# Substitutions in a minibinder against ureidoglycolate hydrolase

## Starting design

The starting design is a helical, 73-residue minibinder that lies across a surface loop and the neighbouring strands of ureidoglycolate hydrolase from a Deltaproteobacteria bacterium. All structures and outcomes described here are computed, and none has been measured.

Target: MKIEKYPCMNLSQLPSELGQAVIRPSGEPTFKADILSYWDGIGTWQISGETGIGWFELNRRPFLGEEVERHALTPEALLCFEGAAACLVGKAKDPDTLNEGDFRAFHLEAGQGIIFPPGVWHALPFPVTEKAVFWVIFRKGTAQGDLQAVNVRQNRNFEFQIVF

Starting design: DLDDIFTPEQIDRLDAIYRSADRPQYRYYDYYDYYEDLIERYDDPDDGVDDLRQYLGLTEEQQERLRAYLARR

Predicted starting complex, target first:
Amino acid sequence: MKIEKYPCMNLSQLPSELGQAVIRPSGEPTFKADILSYWDGIGTWQISGETGIGWFELNRRPFLGEEVERHALTPEALLCFEGAAACLVGKAKDPDTLNEGDFRAFHLEAGQGIIFPPGVWHALPFPVTEKAVFWVIFRKGTAQGDLQAVNVRQNRNFEFQIVF
Amino acid sequence: DLDDIFTPEQIDRLDAIYRSADRPQYRYYDYYDYYEDLIERYDDPDDGVDDLRQYLGLTEEQQERLRAYLARR
């Protein structure tokens, strides 16, 4: 059995083809006054149909996994609100072919997030704290009607471990 | 033997990681011996101990025994 090891990388290293990193902005605010600073557009995504906000709580578990999923009809904003987690993200060269080389792991902490384009693969996040909590913003009903999951251990002959 | 390393409470925690209530995609993990399957997946003793040490609160003795188990198989 092959286990693929993915070092957990800083979110600033997220390649643009895997998504947009949502991190604390740097540089000049779009609008600044004595009581506020505002940076517009630190992440952007376009959702067709009704936009929904999901509340996603995950408990700590071993950093060993075997399943990845994607949503074909919507981008997904995964915004960490509490705790921290490692997120495995990948984009296959062929939509029907997943490969261990297609994935990378990134650290998300409270105040950070990733916006996945439609079709980008990701695993259920692995909290590094006892719990991690996320807002998930995508098309309403996606979890029920637009979820493609693949067990890569059973179907692609590899499983994954996030390492630190 | 593997079940001699862990306390019953630690085994219960491992067995419950993906236990399904009403989530069809997780029903695969409802079988009773999940912890043995999970432990056998680790290919490197140090990676296995590192991953499980904090999660289970392993004592030093448990860490040594787990490392030795993974190295021998």
């Amino acid at each position: 059995m092959k286990i693929e090891k993915y070092p957990c990388m800083n979110l600033s290293q997220l390649p643009s083809e895997l998504g947009q990193a949502v991190i604390r902005p740097s540089g000049e605010p779009t609008f600044k006054a004595d009581i506020l600073s505002y940076w517009d557009g630190i992440g952007t995504w376009q959702i067709s149909g009704e936009t929904g906000i999901g509340w996603f709580e995950l408990n700590r578990r071993p950093f060993l996994g075997e399943e990845v999923e994607r949503h074909a009809l919507t981008p997904e904003a995964l915004l960490c609100f509490e705790g921290a987690a490692a997120c495995l993200v990948g984009k296959a060269k062929d939509p029907d072919t997943l490969n261990e080389g297609d994935f990378r792991a990134f650290h998300l902490e409270a105040g950070q997030g990733i916006i996945f384009p439609p079709g980008v693969w990701h695993a259920l996040p692995f909290p590094v704290t006892e719990k991690a909590v996320f807002w998930v913003i995508f098309r309403k009903g996606t979890a029920q009607g637009d979820l493609q999951a693949v067990n890569v251990r059973q179907n692609r002959n590899f499983e994954f471990q996030i390492v630190f | 033997d593997l079940d001699d390393i862990f306390t019953p409470e630690q085994i219960d925690r491992l067995d419950a990681i993906y236990r399904s209530a009403d989530r069809p995609q997780y029903r695969y993990y409802d079988y009773y011996d999940y912890y043995e399957d999970l432990i056998e997946r680790y290919d490197d003793p140090d990676d296995g101990v590192d991953d499980l040490r904090q999660y289970l609160g392993l004592t030093e003795e448990q860490q040594e025994r787990l490392r030795a188990y993974l190295a021998r198989r």

Helices 1 and 3 of the binder meet the target loop around P62, while helix 2 reaches target L64 and the charged residues beside it. Residues belong to the binder unless marked as the target's. Each round is built on and compared with the incumbent, the best design so far.

## Round 1: Y18→F, D51→E

Y18 in helix 1 rests on target R61 and hydrogen-bonds to it. D51 in helix 3 lies against target P62 and F63, hydrogen-bonding to the F63 backbone. The variant's predicted affinity is far lower than the incumbent's. The model cannot place it reliably, possibly because the longer glutamate misses the backbone bond, though the lost hydroxyl may also matter.

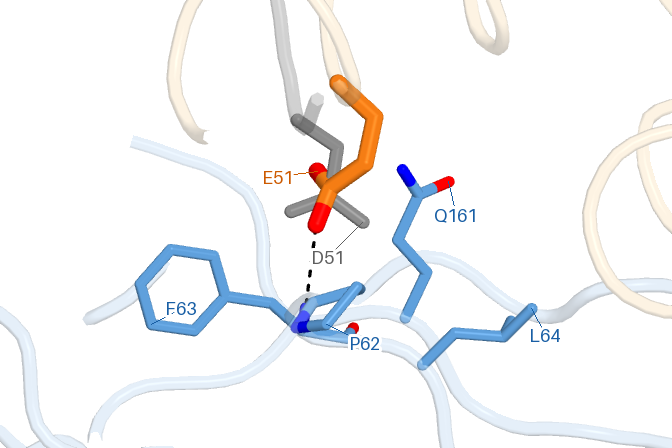
D51→E beside target P62, F63, L64 and Q161, with the old side chain gray, the new one orange and target residues blue. Only one of the repeated predictions is pictured each time, with dashes for its possible hydrogen bonds; the text counts only contacts that most of the models share.

## Round 2: R13→Y, R41→V, D51→N, Y55→A

R13 in helix 1 forms a salt bridge with target E130. R41 in helix 2 lies along target L64 and pairs with target E66 and E159, despite the like charge of target R153 nearby. D51 holds the backbone bond, and Y55 in helix 3 covers target R60, R61 and P62. Modelled binding is much weaker. No dependable pose emerges, plausibly because salt bridges and aromatic packing go together.

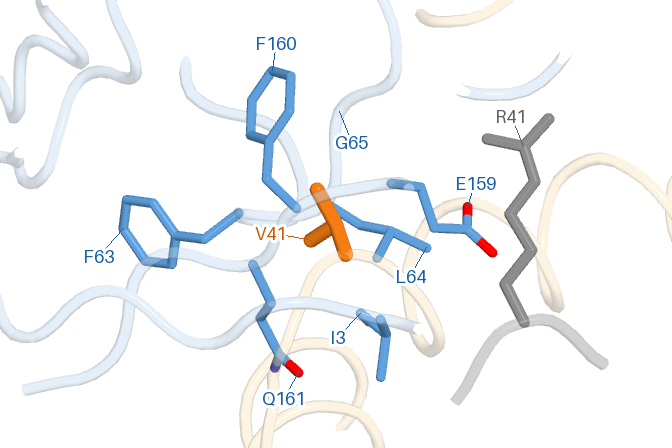
R41→V overlaid on the incumbent's pose, near target L64, G65 and E159.

## Round 3: D22→Y, D47→L

Loop residue D22 has no persistent target contact, and D47 in helix 3 pairs with target K5. Under these substitutions, predicted affinity falls sharply. The binder's placement is uncertain, and the original contacts do not establish why.

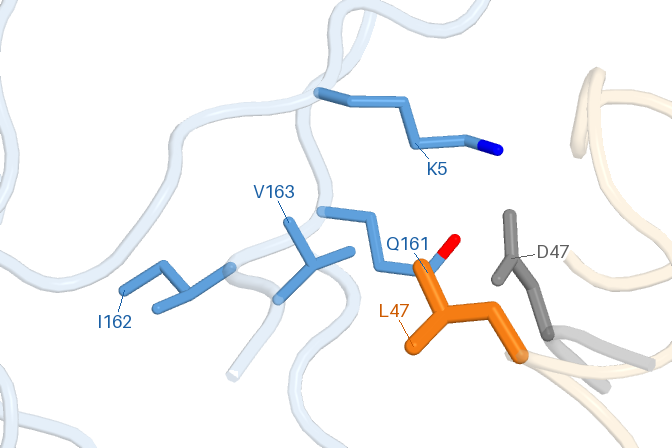
D47→L overlaid on the incumbent's pose, near target K5, Q161 and V163.

## Round 4: D47→Y, D51→Y

These helix 3 aspartates engage target K5 and the target F63 backbone, respectively. The variant's computed affinity is far below the incumbent's. It has no reliable pose, and an aromatic ring may be too bulky where D51 approaches the target's main chain.

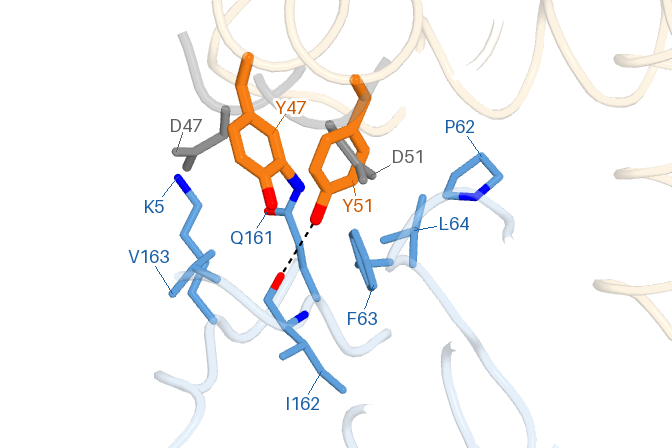
D51→Y and D47→Y near target K5, P62, F63 and V163.

## Round 5: R23→S, E40→D, G48→V, Q63→E

None of these residues, located in a loop and helices 2, 3 and 4, touches the target consistently. Binding is predicted to be much weaker. The pose becomes uncertain, and since no direct contact explains this, an effect on the binder's own fold is possible.

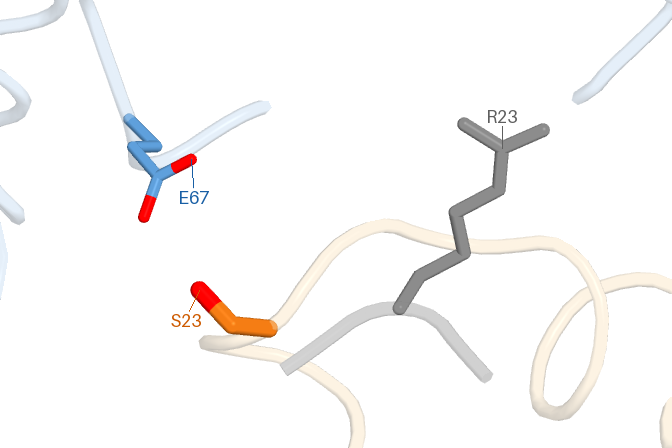
R23→S overlaid on the incumbent's pose, near target E67.

## Round 6: Y28→N, Y42→L

Both tyrosines sit in loops, Y28 grazing target Q154 and Y42 resting against target L64 and Q161. With this pair, expected affinity drops steeply. The model finds no settled arrangement, perhaps because leucine cannot reproduce the tyrosine's fit at position 42.

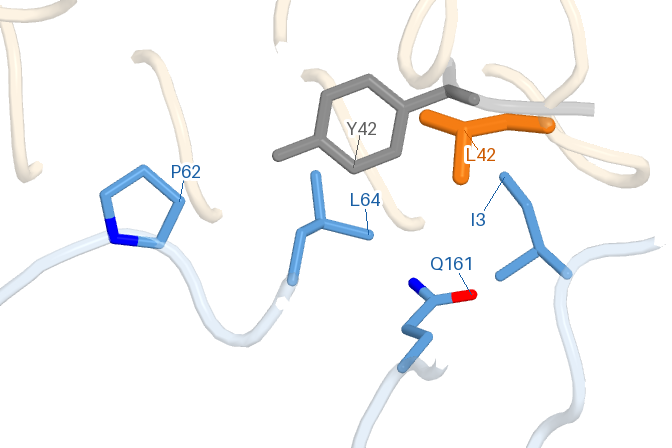
Y42→L near target I3, P62, L64 and Q161.

## Round 7: I17→A, D43→G, P45→E, D47→I

I17 in helix 1 contacts target R61 and P62. Loop residue D43 touches target I3 and, like D47, pairs with target K5, while P45 in helix 3 makes no lasting contact. Predicted affinity is far lower, and the pose is unresolved. Removing both acidic partners of target K5 may contribute, as may a more flexible backbone.

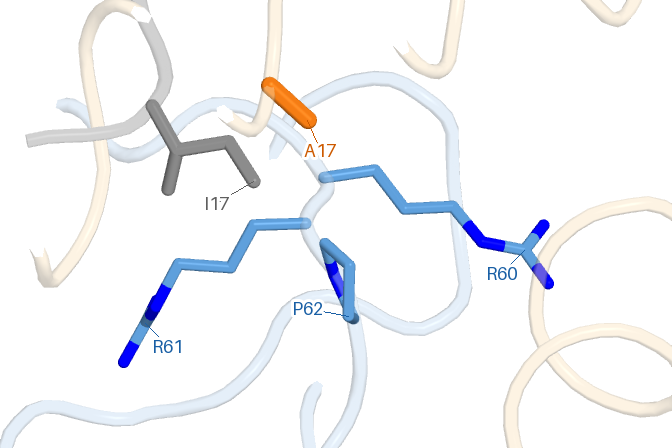
I17→A near target R60, R61 and P62.

## Round 8: D43→G, D51→E

D43 meets target I3 and K5, and D51 bonds to the target F63 backbone. Modelled binding is much weaker than the incumbent's, with no trustworthy pose. Each substitution has already appeared in a poorly ranked variant, so either could be responsible.

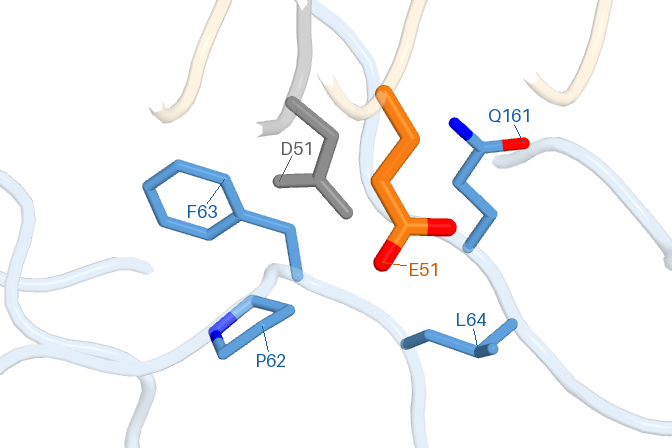
D51→E near target P62, F63, L64 and Q161.

## Round 9: D37→Y, D43→G

D37 in helix 2 forms a salt bridge with target R153, and D43 forms one with target K5. Under these substitutions, computed affinity declines heavily. The binder cannot be placed with confidence, and the recurrence of D43→G casts suspicion on it without isolating it.

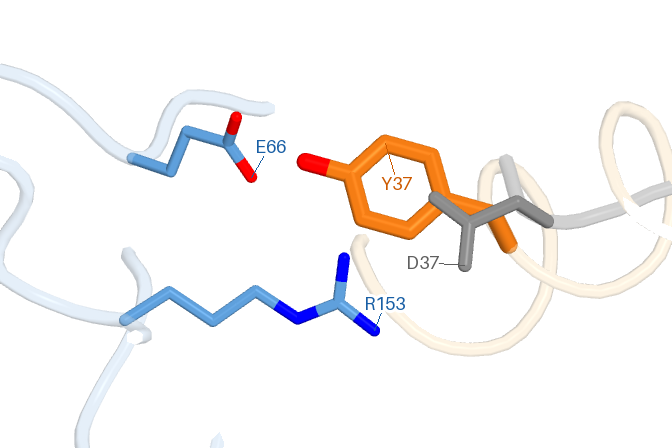
D37→Y overlaid on the incumbent's pose, near target E66 and R153.

## Round 10: R41→E, D47→L

R41 pairs with target E66 and E159, and D47 with target K5. The variant's predicted affinity is far lower, and its position is undefined. Charge reversal is a likely cause, since a glutamate at position 41 would face the target's acids.

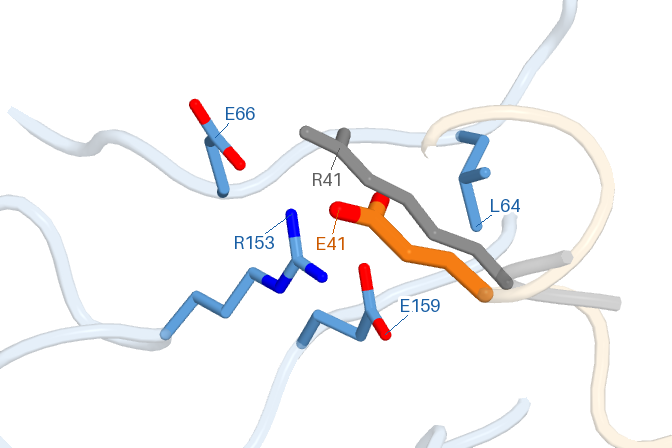
R41→E overlaid on the incumbent's pose, near target L64, E66, R153 and E159.

## Round 11: D51→N, Q54→L

In helix 3, D51 bonds to the target F63 backbone and Q54 only brushes target R60. Binding is expected to be much weaker, and no firm pose results. Asparagine nearly matches aspartate in size, so the charge may matter, although Q54→L confounds the comparison.

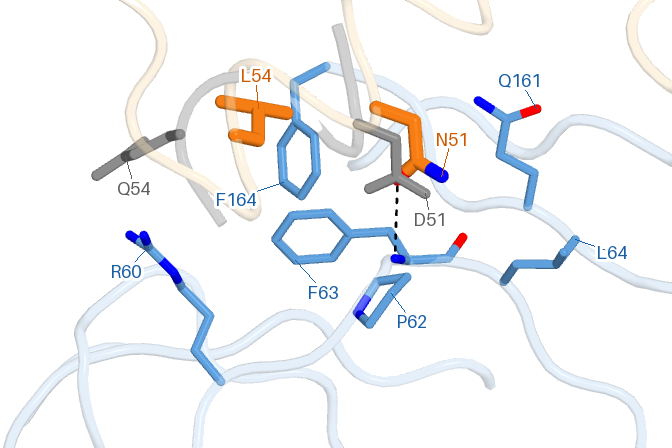
D51→N and Q54→L near target R60, P62 and F63.

## Round 12: R41→V, L52→M

R41 spans target L64, E66 and E159, while L52 in helix 3 sits against target P62. With these substitutions, predicted affinity falls a long way. The placement is unreliable, consistent with valine lacking both the reach and the charge of arginine.

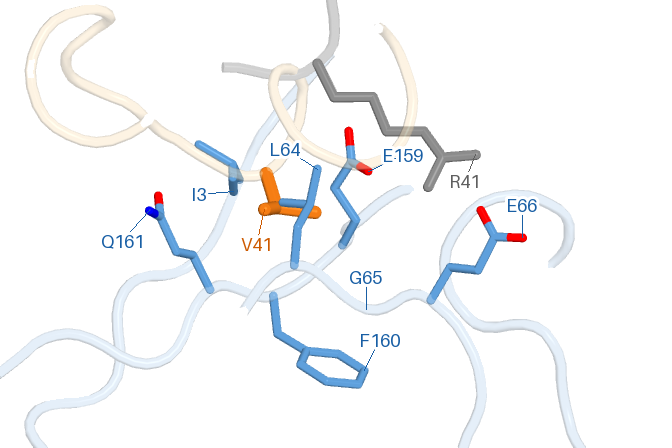
R41→V overlaid on the incumbent's pose, near target L64, E66 and E159.

## Round 13: Y28→F, D51→F

Y28 lightly touches target Q154, and D51 lies against target P62 and F63. Computed affinity is far below the incumbent's, with no clear pose. Phenylalanine cannot make the side-chain hydrogen bond of D51, which is a plausible cause.

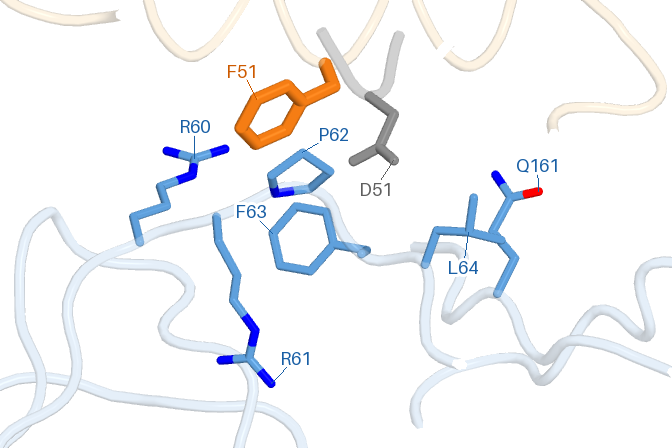
D51→F near target R61, P62, F63 and L64.

## Round 14: I17→P, D22→Y

I17 rests on target R61 and P62, whereas D22 has no regular partner. Binding is predicted to be stronger than the incumbent's, and this variant replaces it.

P17 keeps only the target R61 contact, and Y22 now lies against target L124. Y18 loses its packing and hydrogen bond with target R61, and D37 loses its salt bridge to target R153, so these interactions appear dispensable. The new ring probably helps by covering a hydrophobic side chain. Because D22→Y also appeared in round 3, any benefit seems to depend on context, perhaps on proline reshaping helix 1.

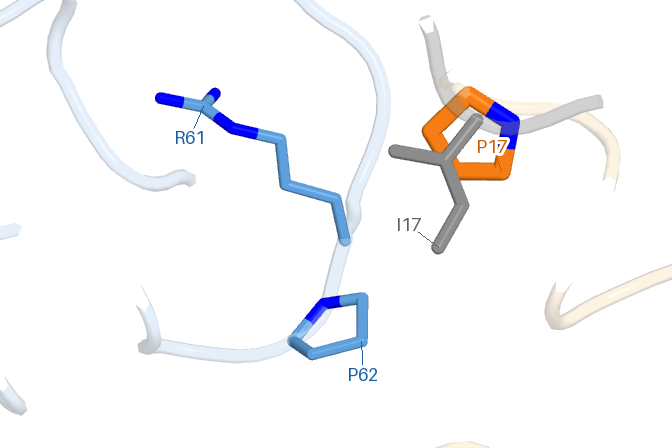
I17→P near target R61 and P62.

## Round 15: Q25→G, D47→L

Loop residue Q25 makes no sustained contact. In the current incumbent, D47 pairs with target K5 and hydrogen-bonds through its backbone to target Q161. Under these substitutions, predicted affinity rises, and both are carried forward.

G25 also lacks a steady partner. L47 keeps the backbone bond and trades the salt bridge for packing against target K5 and V163. Leucine plausibly suits the valine and the aliphatic stem of the lysine. It fared poorly in rounds 3 and 10, however, so the accompanying substitutions evidently matter.

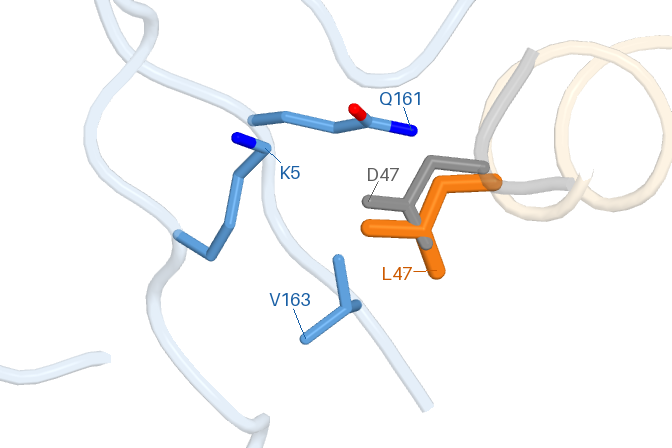
D47→L near target K5, Q161 and V163.

## Round 16: Y26→K, Y28→F

Loop residue Y26 lies against target E67 and hydrogen-bonds to it, while Y28 now has no consistent contact. Predicted affinity is far lower than the incumbent's, and the pose is doubtful. A lysine could pair with the target glutamate, but may not replace the ring's broad surface.

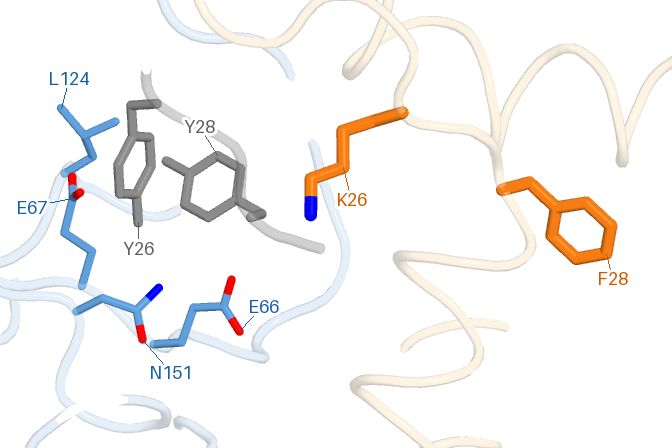
Y26→K and Y28→F overlaid on the incumbent's pose, near target E66, E67, L124 and N151.

## Round 17: R41→H, Y42→F

Both residues contact target L64, with R41 also pairing with target E66 and E159, and Y42 touching target Q161. Modelled binding is much weaker, without a credible pose. Histidine, shorter and mostly neutral, probably cannot sustain the salt bridges, though the tyrosine hydroxyl may also count.

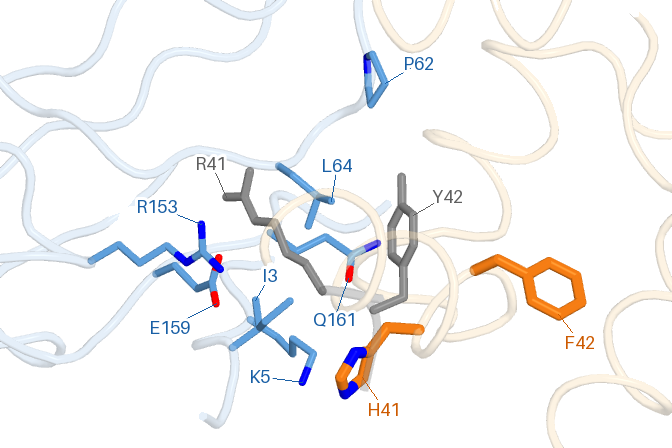
R41→H and Y42→F overlaid on the incumbent's pose, near target L64, E159 and Q161.

## Round 18: R13→S, L14→A, R41→K, L52→R

R13 pairs with target E130, and R41 with target E66 and E159. L14 in helix 1 skims target P62, which L52 contacts more fully. With these changes, expected affinity drops sharply and the placement is uncertain. Lysine preserves the charge at position 41, so the cause may be the missing guanidinium, a charge introduced beside target P62, or the helix 1 changes.

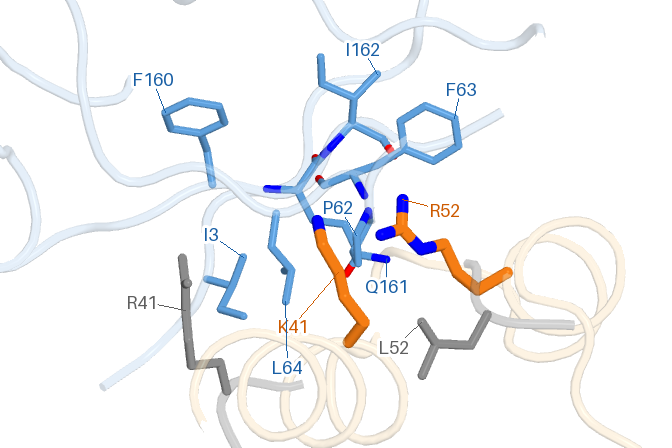
R41→K and L52→R overlaid on the incumbent's pose, near target P62, F63 and L64.

## Round 19: D12→E, D15→N, Y32→P, D50→E

D12 and D15 in helix 1, Y32 in a loop and D50 in helix 3 all lack steady target contacts. The variant's predicted affinity is far higher, and it becomes the incumbent.

The new side chains have no steady partners either. Elsewhere, Y26 gains a hydrogen bond to target E69 and packing with target L124, and the R27 backbone bonds to target E67. L38 leaves target P62, and D43 leaves target I3. The effect thus seems indirect, perhaps through proline stiffening the loop, but no single substitution can be credited.

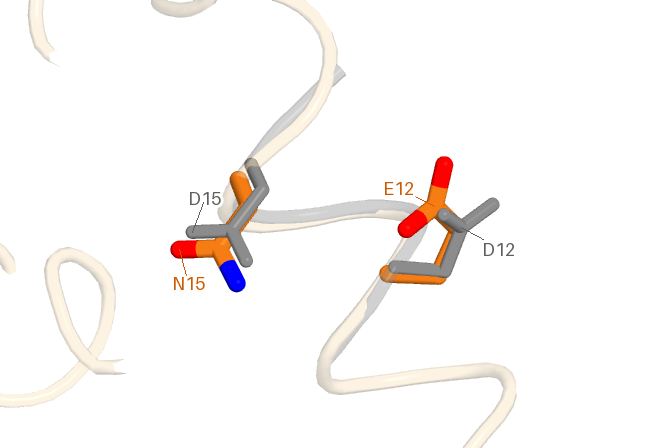
D12→E and D15→N, with no target residue close enough to be drawn.

## Final design

The round 19 variant is the best overall, with a confidently modelled interface and far stronger predicted binding than the start. It carries D12→E, D15→N, I17→P, D22→Y, Q25→G, Y32→P, D47→L and D50→E.

Final design: DLDDIFTPEQIERLNAPYRSAYRPGYRYYDYPDYYEDLIERYDDPDLGVEDLRQYLGLTEEQQERLRAYLARR

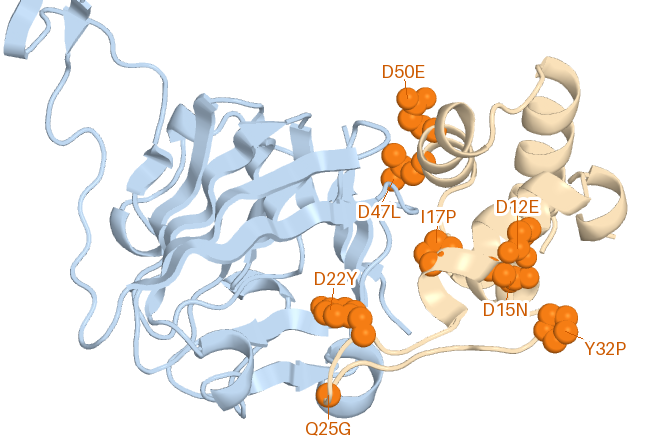
The final complex, with the target pale blue, the binder pale orange and side chains that differ from the start as orange spheres.

## What the predictions favor

The predictions favor a close fit around the target loop from R60 to E66. A short acid at position 51 bonds to the target F63 backbone, and arginine at 41 reaches target E66 and E159. Hydrophobic and aromatic side chains cover the loop, with Y18, L52 and Y55 on target P62, and L38 and Y42 on target L64.

On one flank, the favored design places tyrosines at 22 and 26 against target L124, while R23 pairs with target E69, R27 bonds to target E67 and Q154, and R13 pairs with target E130. On the other, leucine at 47 covers target K5 and V163, while D43 retains the salt bridge to that lysine.

The predictions argue against replacing R41 or D51, even conservatively, and more tentatively against replacing Y42 or putting glycine at 43. Every such variant ranks far worse, although each carries other substitutions too. Positions outside the interface also deserve care, since changes there accompany both large predicted losses and a large predicted gain.